Designing a minibinder for a coffee germin-like protein

A phenylalanine on a beta strand marks this site on the germin-like protein of Coffea arabica. A 70-residue binder starts out paired with that strand, its helices resting alongside. All structures and outcomes here are model predictions, and experiments might show otherwise.

Target sequence: MNLNDYPCKNPSDATSDDFCYKGFMNDNKVFNIYGLSISQATANNFPGLNSLGISMIQAELLKGGVVRPHTHPRASELVVCTKGRILVGFVTTDSVFLYKILKPKMVFVIPQAMLHMVINVGKGNALLYAKLQQSKSRSLFNSTPSVPDAA

Starting binder: MSLKDFFKRLLEELESDEDDDDDDEEGVNAIPLSPSELAIFQLFLRRLMQSPNGTPKSIKKLIRSIIKKL

Folding the sequences together gives this model.
Amino acid sequence: MNLNDYPCKNPSDATSDDFCYKGFMNDNKVFNIYGLSISQATANNFPGLNSLGISMIQAELLKGGVVRPHTHPRASELVVCTKGRILVGFVTTDSVFLYKILKPKMVFVIPQAMLHMVINVGKGNALLYAKLQQSKSRSLFNSTPSVPDAA
Amino acid sequence: MSLKDFFKRLLEELESDEDDDDDDEEGVNAIPLSPSELAIFQLFLRRLMQSPNGTPKSIKKLIRSIIKKL
């Protein structure tokens, strides 16, 4: 019932809609004071993701908008820019700042637990999508609840 | 490239009225940080987390203040 089942249905009741997320087709975005509007596809609102260890984020940034510095302690992240120009960067444990300005179709990887931020450096809105993939922990005692993205 | 040069370029990008496709640097996107640069970069990150410093209206002022410390 609860383990490895698709969105809590019998397999014979599954449809393609169980595996299709339409929530990123939002026309009424609300931007916070940092110039960010963020939407997340997680198992809570996209049951087809249940038990897969992945999630997806859509973020839109006004000019000069920021995804504030934050970490994903249990996940690695792939960021793809689909509109505009965004600076994405993180600092390694060896004190090296690694960054890139992403244009549409460019992808940047953020290793698990790295402190990172995003800044819209274009002159209009920027749009990005990110896939998070939860790494398997060596210890259950490292499972402090993840904080939400710092949007 | 130094951390100061990075912030100067970031400020130029944020002040520009045009997105220049030719401004992409081809190689240097790794900046080793000296202990003093790391401290100032950490200050920058901490300020970005604080309202109102991380807002679109305030980010350029923050960056100018960081450049002055470098």

Each design alters the current lead, initially the starting binder. Replaced residues belong to the binder, and the residues they contact belong to the target.

Problem 1. D17P/V28I changes two loop residues that graze target K123 and Y99, respectively. Is it a predicted improvement over the current lead? Solution. No, it is on par, and the lead stays. P17 rests against K123, but I28 finds no steady partner and binder T55 and P56 lose some contacts, so gains and losses may cancel.

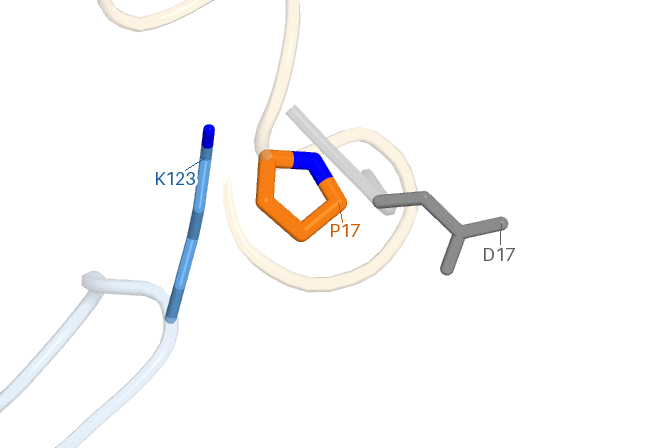
D17P near target K123, with the old binder overlaid on the new pose (old side chain gray, new orange, target residues blue). Throughout, dashed lines are the polar contacts of just the one model drawn; the discussion ignores those that don't recur across predictions.

Problem 2. Loop residue D20 brushes target R85, while M49 in helix 2 touches P69 and makes a backbone hydrogen bond with R68. Comment on whether D20I/M49S favors predicted binding. Solution. It does, and both replacements are carried forward. I20 has no steady contact. S49 keeps the R68 bond, and both it and binder S51 gain backbone bonds with Y34. A smaller side chain may let this segment settle against the target's loops, though neither replacement is tested alone.

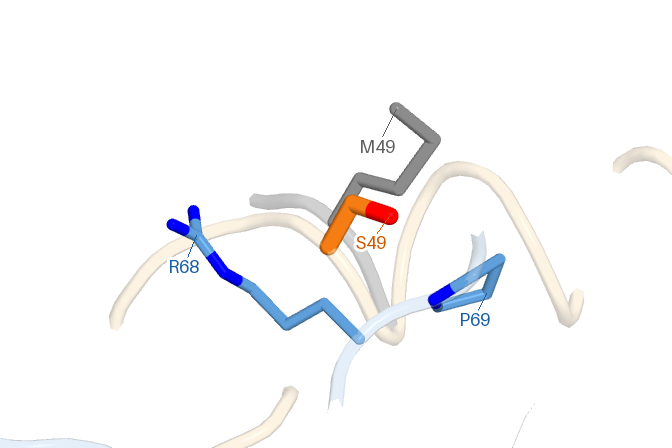
M49S beside target R68 and P69.

Problem 3. D17 now makes a backbone hydrogen bond with target K123, and strand residue A30 skims V96, F97 and L98. What is the predicted verdict on D17E/A30R? Solution. Indifferent: no real change. R30 lies against V96 and L98, while E17 loses the bond, perhaps an even trade.

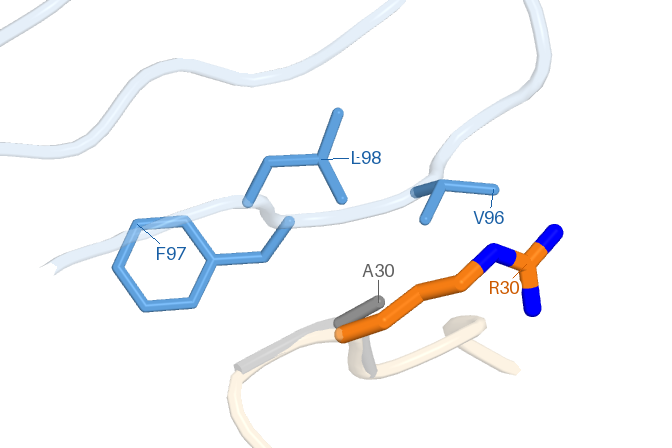
A30R beside target V96, F97 and L98.

Problem 4. In helix 2, L45 contacts target P69 and L115, and L48 contacts V66, P69 and M117. Does L45F/L48E show enhanced predicted affinity? Solution. No, it is greatly diminished. F45 reaches V66, R68, P69 and M117, and both new residues make backbone bonds with Y34, but E48 abandons the leucine's nonpolar contacts. A carboxylate probably suits this greasy patch poorly.

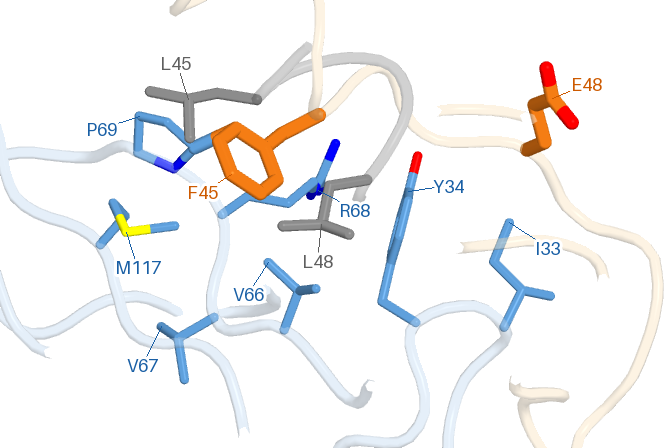
L45F/L48E near target Y34, V66, P69 and M117, with the old binder overlaid on the new pose.

Problem 5. F6 in helix 1 sits against target L87, F97 and Y99, strand residue N29 pairs with Y99, and L38 in helix 2 grazes S95. Is F6L/N29F/L38I a predicted improvement? Solution. No, it is a large step backward. F29 keeps the pairing and I38 meets S95, but L6 loses steady contact. Leucine may be too small to span the cluster.

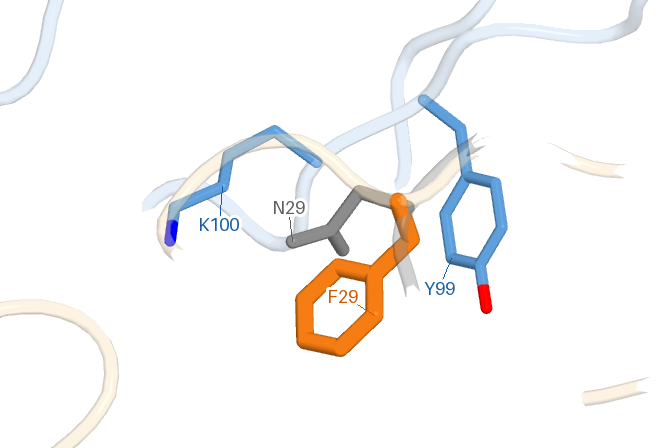
N29F beside target Y99 and K100.

Problem 6. Strand residues N29 and I31 pair backbone to backbone with target Y99 and F97, respectively, and lean on those rings. Comment on whether N29W/I31Y favors predicted binding. Solution. It disfavors binding. Both keep their partners, but binder D17, L33 and L45 lose contacts. The added bulk may nudge the rest of the binder out of place.

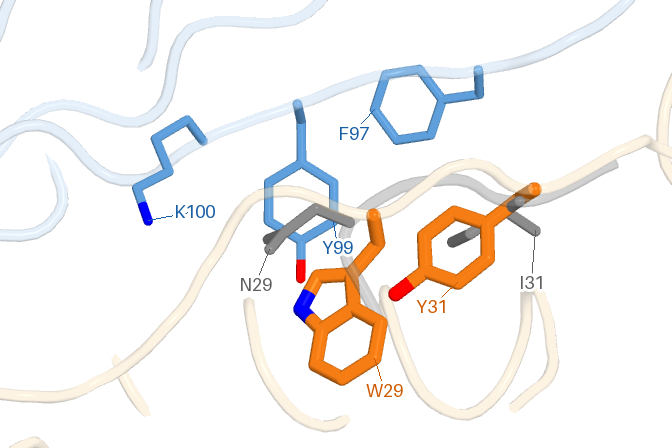
N29W/I31Y beside target F97, Y99 and K100.

Problem 7. F6 spans target L87, F97 and Y99, while strand residue P32 skims S95 and V96. What is the predicted verdict on F6I/P32L? Solution. Unfavorable: much weaker binding. I6 no longer reaches L87, and L32 makes only glancing contact. A short, branched side chain at position 6 probably underfills the space, though losing the rigid proline could also matter.

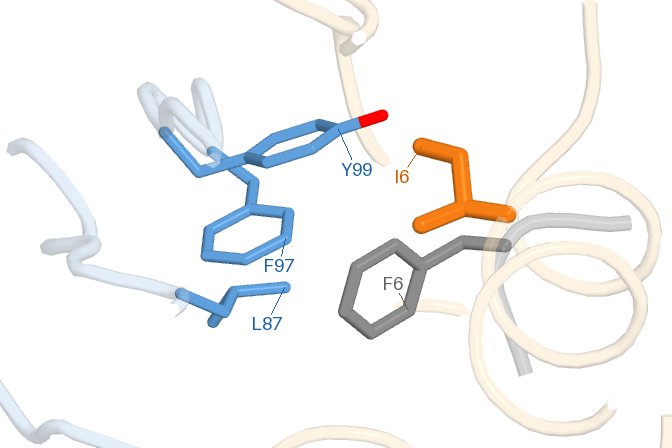
F6I beside target L87, F97 and Y99.

Problem 8. R9 in helix 1 lies near the like charge of target R85, and loop residue L33 touches S95 and pairs with its backbone. Does R9E/L33R show enhanced predicted affinity? Solution. No, it is sharply diminished. Neither new residue holds a steady contact. Losing the S95 pairing likely outweighs any relief from charge repulsion.

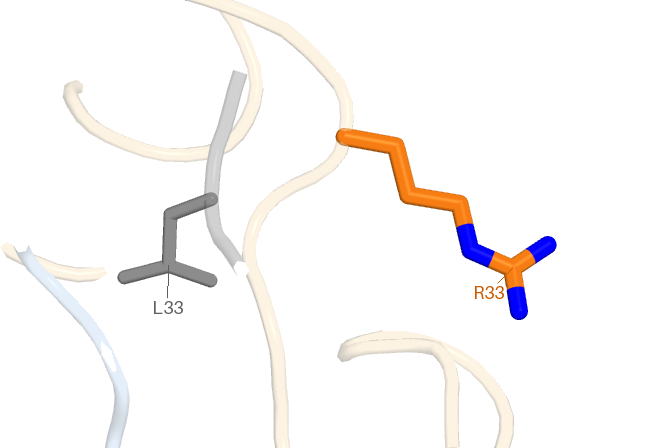
L33R, with the old binder overlaid on the new pose and no target residue close enough to draw.

Problem 9. I31 pairs with target F97 and touches Y99, while loop residue Q50 brushes Y34. Is I31V/Q50N a predicted improvement? Solution. No, it is level with the current lead. N50 loses a marginal contact, and V31 keeps all of isoleucine's partners, as fits another branched, strand-friendly residue.

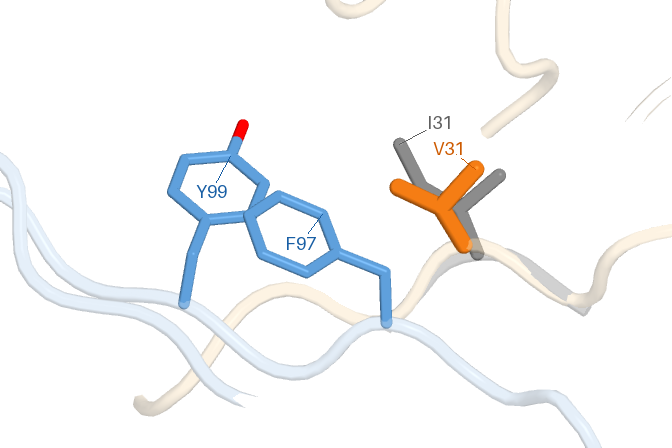
I31V beside target F97 and Y99.

Problem 10. Loop residue E25 grazes target K100, and L45 contacts P69 and L115. Comment on whether E25P/L45M favors predicted binding. Solution. It neither helps nor hurts. P25 has no steady partner, M45 adds M117, and binder S49 loses its Y34 bond. Flexible, nonpolar methionine seems an adequate stand-in for leucine.

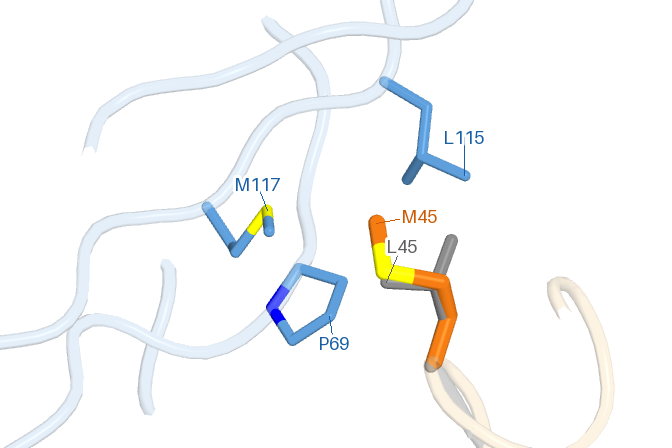
L45M beside target P69, L115 and M117.

Problem 11. F6 lies against target L87, F97 and Y99, and L38 skims S95. What is the predicted verdict on F6Y/L38F? Solution. Unfavorable, by a wide margin. Y6 keeps the same partners, F38 meets S95, and binder S49 loses its Y34 bond. The contacts do not explain so large a drop. A buried hydroxyl or crowding at position 38 could contribute.

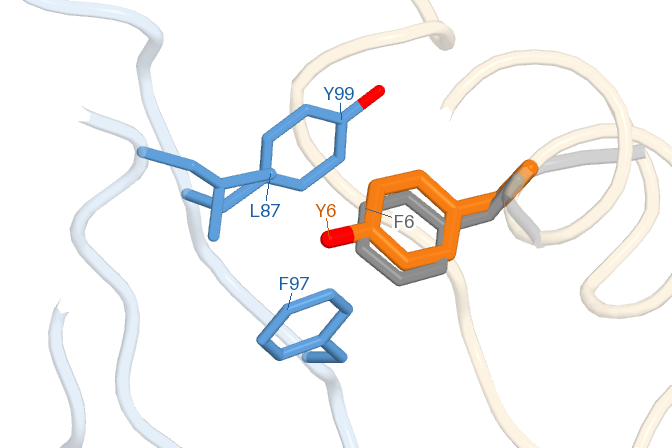
F6Y beside target L87, F97 and Y99.

Problem 12. L33 pairs with target S95, and loop residue S51 makes a backbone bond with Y34. Does L33Y/S51P show enhanced predicted affinity? Solution. No, it is much reduced. Y33 still bonds to the S95 backbone, but the backbone pairing is gone. P51 touches target I33 and Y34 without the hydrogen bond, possibly because proline lacks an amide hydrogen. Either loss could be costly.

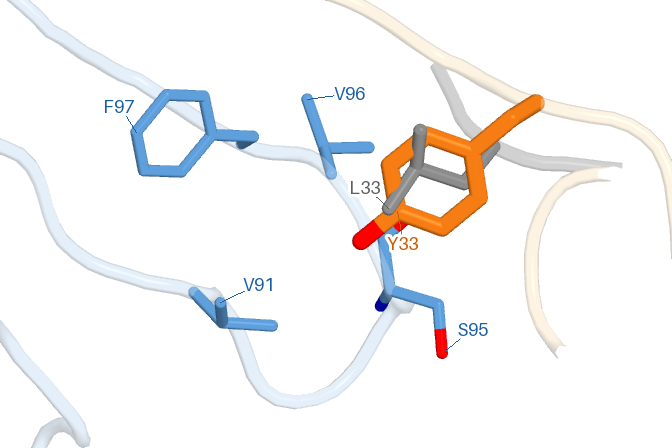
L33Y beside target V91, S95, V96 and F97.

Problem 13. L33 holds target S95, while L48 covers V66, P69 and M117. Is L33A/L48A a predicted improvement? Solution. No, it is a major setback, and the model cannot place the binder reliably. Trimming both leucines probably strips nonpolar support from two parts of the interface at once.

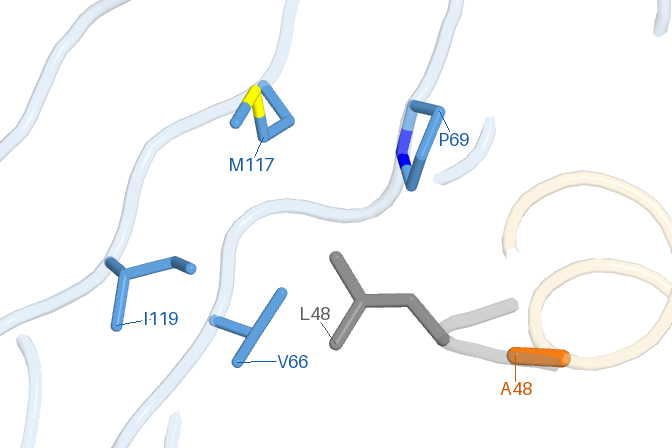
L48A near target V66, P69, M117 and I119, with the variant overlaid on the earlier design's pose.

Problem 14. In helix 1, F6 contacts target L87, F97 and Y99, and L14 contacts V121. Comment on whether F6W/L14M favors predicted binding. Solution. It makes little difference. W6 keeps those partners and hydrogen-bonds to Y99, while M14 adds I119. The cluster apparently accepts a larger ring, but the extra contacts bring no clear gain.

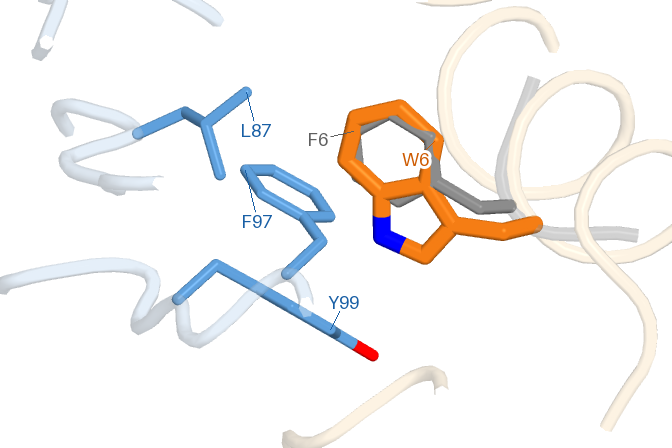
F6W beside target L87, F97 and Y99.

Problem 15. In helix 1, R9 sits near target R85, while E13 forms a salt bridge with R85 and touches I101. N29 pairs with Y99. What is the predicted verdict on R9Q/E13M/N29Q? Solution. Favorable: stronger binding, so all three are carried forward. Q9 grazes Y99, M13 contacts I101 and V121, and Q29 keeps the pairing. Binder S16 and D17 now engage K63. Less repulsion and more nonpolar contact plausibly repay the lost salt bridge, but the credit cannot be divided.

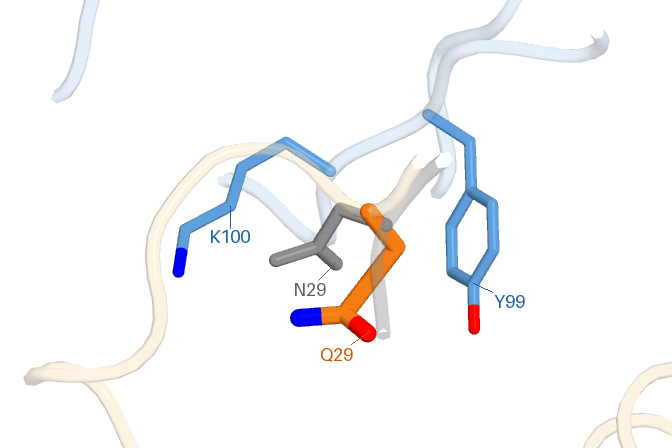
N29Q beside target Y99 and K100.

Problem 16. In helix 2, F41 rests on target V91 and F97, and F44 brushes I119. Does F41Q/F44M show enhanced predicted affinity? Solution. No, it falls steeply, and no dependable bound arrangement emerges. Polar glutamine likely cannot replace a ring on this hydrophobic surface, and F44 may also support the binder's own fold.

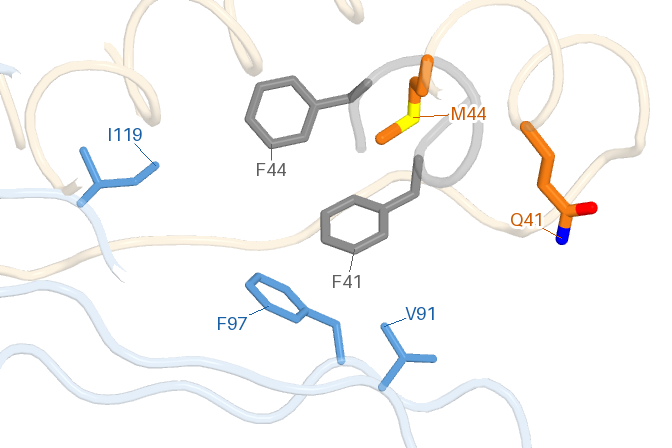
F41Q/F44M near target V91, F97 and I119, with the variant overlaid on the earlier design's pose.

Problem 17. Loop residue D22 forms salt bridges with target R85 and K103, L48 contacts V66 and P69, and loop residue P56 nestles against Y34, G35 and G64. Is D22E/L48N/P56R a predicted improvement? Solution. No, it is far behind. E22 loses both bridges, N48 only grazes Y34 and R68, and R56 shifts to L62 and K63. Any of these could hurt, though every design removing L48 fares badly, suggesting a need for nonpolar bulk there.

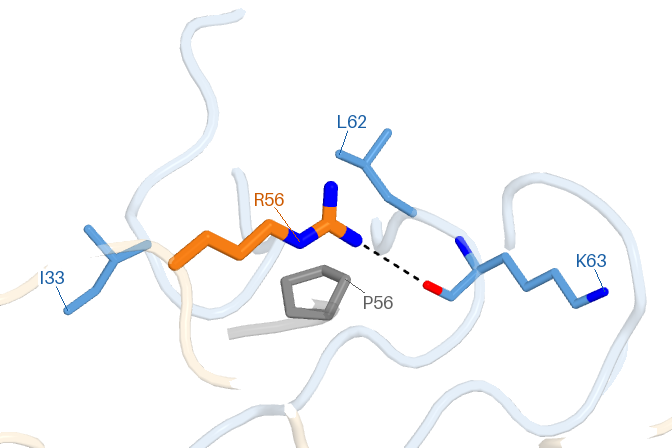
P56R near target I33, L62 and K63, with the old binder overlaid on the new pose.

Problem 18. M13 contacts target I101 and V121, A30 skims V96, F97 and L98, and F41 covers V91 and F97. Comment on whether M13T/A30G/F41S favors predicted binding. Solution. It strongly disfavors binding. T13 keeps only V121, G30 still just skims the strand, and S41 loses steady contact. Losing the ring at position 41 is again a likely cause, though glycine may also loosen the strand.

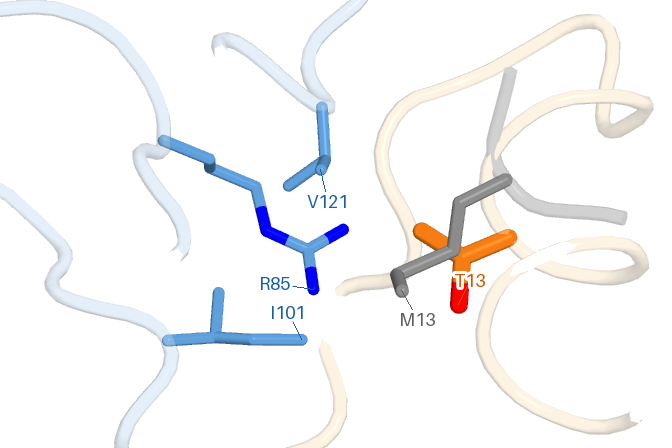
M13T near target R85, I101 and V121.

The best is design 15, which carries R9Q/E13M/D20I/N29Q/M49S. Its modelled interface is confident, and it is predicted to bind far better than the starting binder.

Final binder: MSLKDFFKQLLEMLESDEDIDDDDEEGVQAIPLSPSELAIFQLFLRRLSQSPNGTPKSIKKLIRSIIKKL

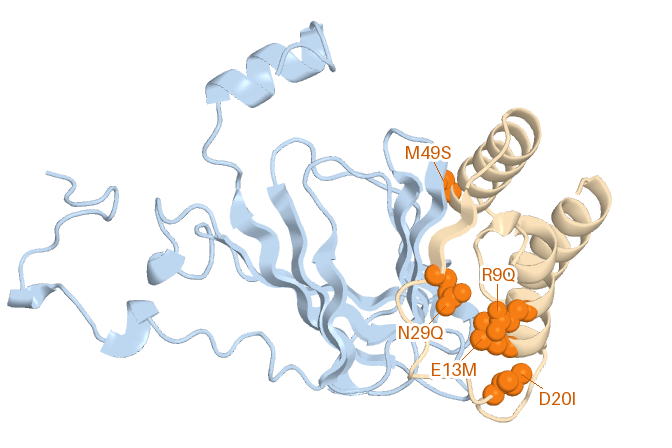
The final complex, with the target pale blue, the binder pale orange and side chains that differ from the start as orange spheres.

For this target, the predictions favor a binder whose positions 29, 31 and 33 pair with the backbones of target Y99, F97 and S95. They favor glutamine at 29, isoleucine or valine at 31, and leucine at 33. Around that strand they favor hydrophobic cover: phenylalanine or tryptophan at 6, phenylalanine at 41, leucine or methionine at 45, and leucine at 48. The best design also has neutral glutamine at 9, methionine at 13, serine at 49, and an acidic loop facing target K63, R85 and K103.

The predictions argue against aromatic bulk at both 29 and 31, smaller or more polar residues at 6, 41 and 48, and disturbing the pairing at 33. Because every design combines replacements, these position-by-position preferences remain inferences.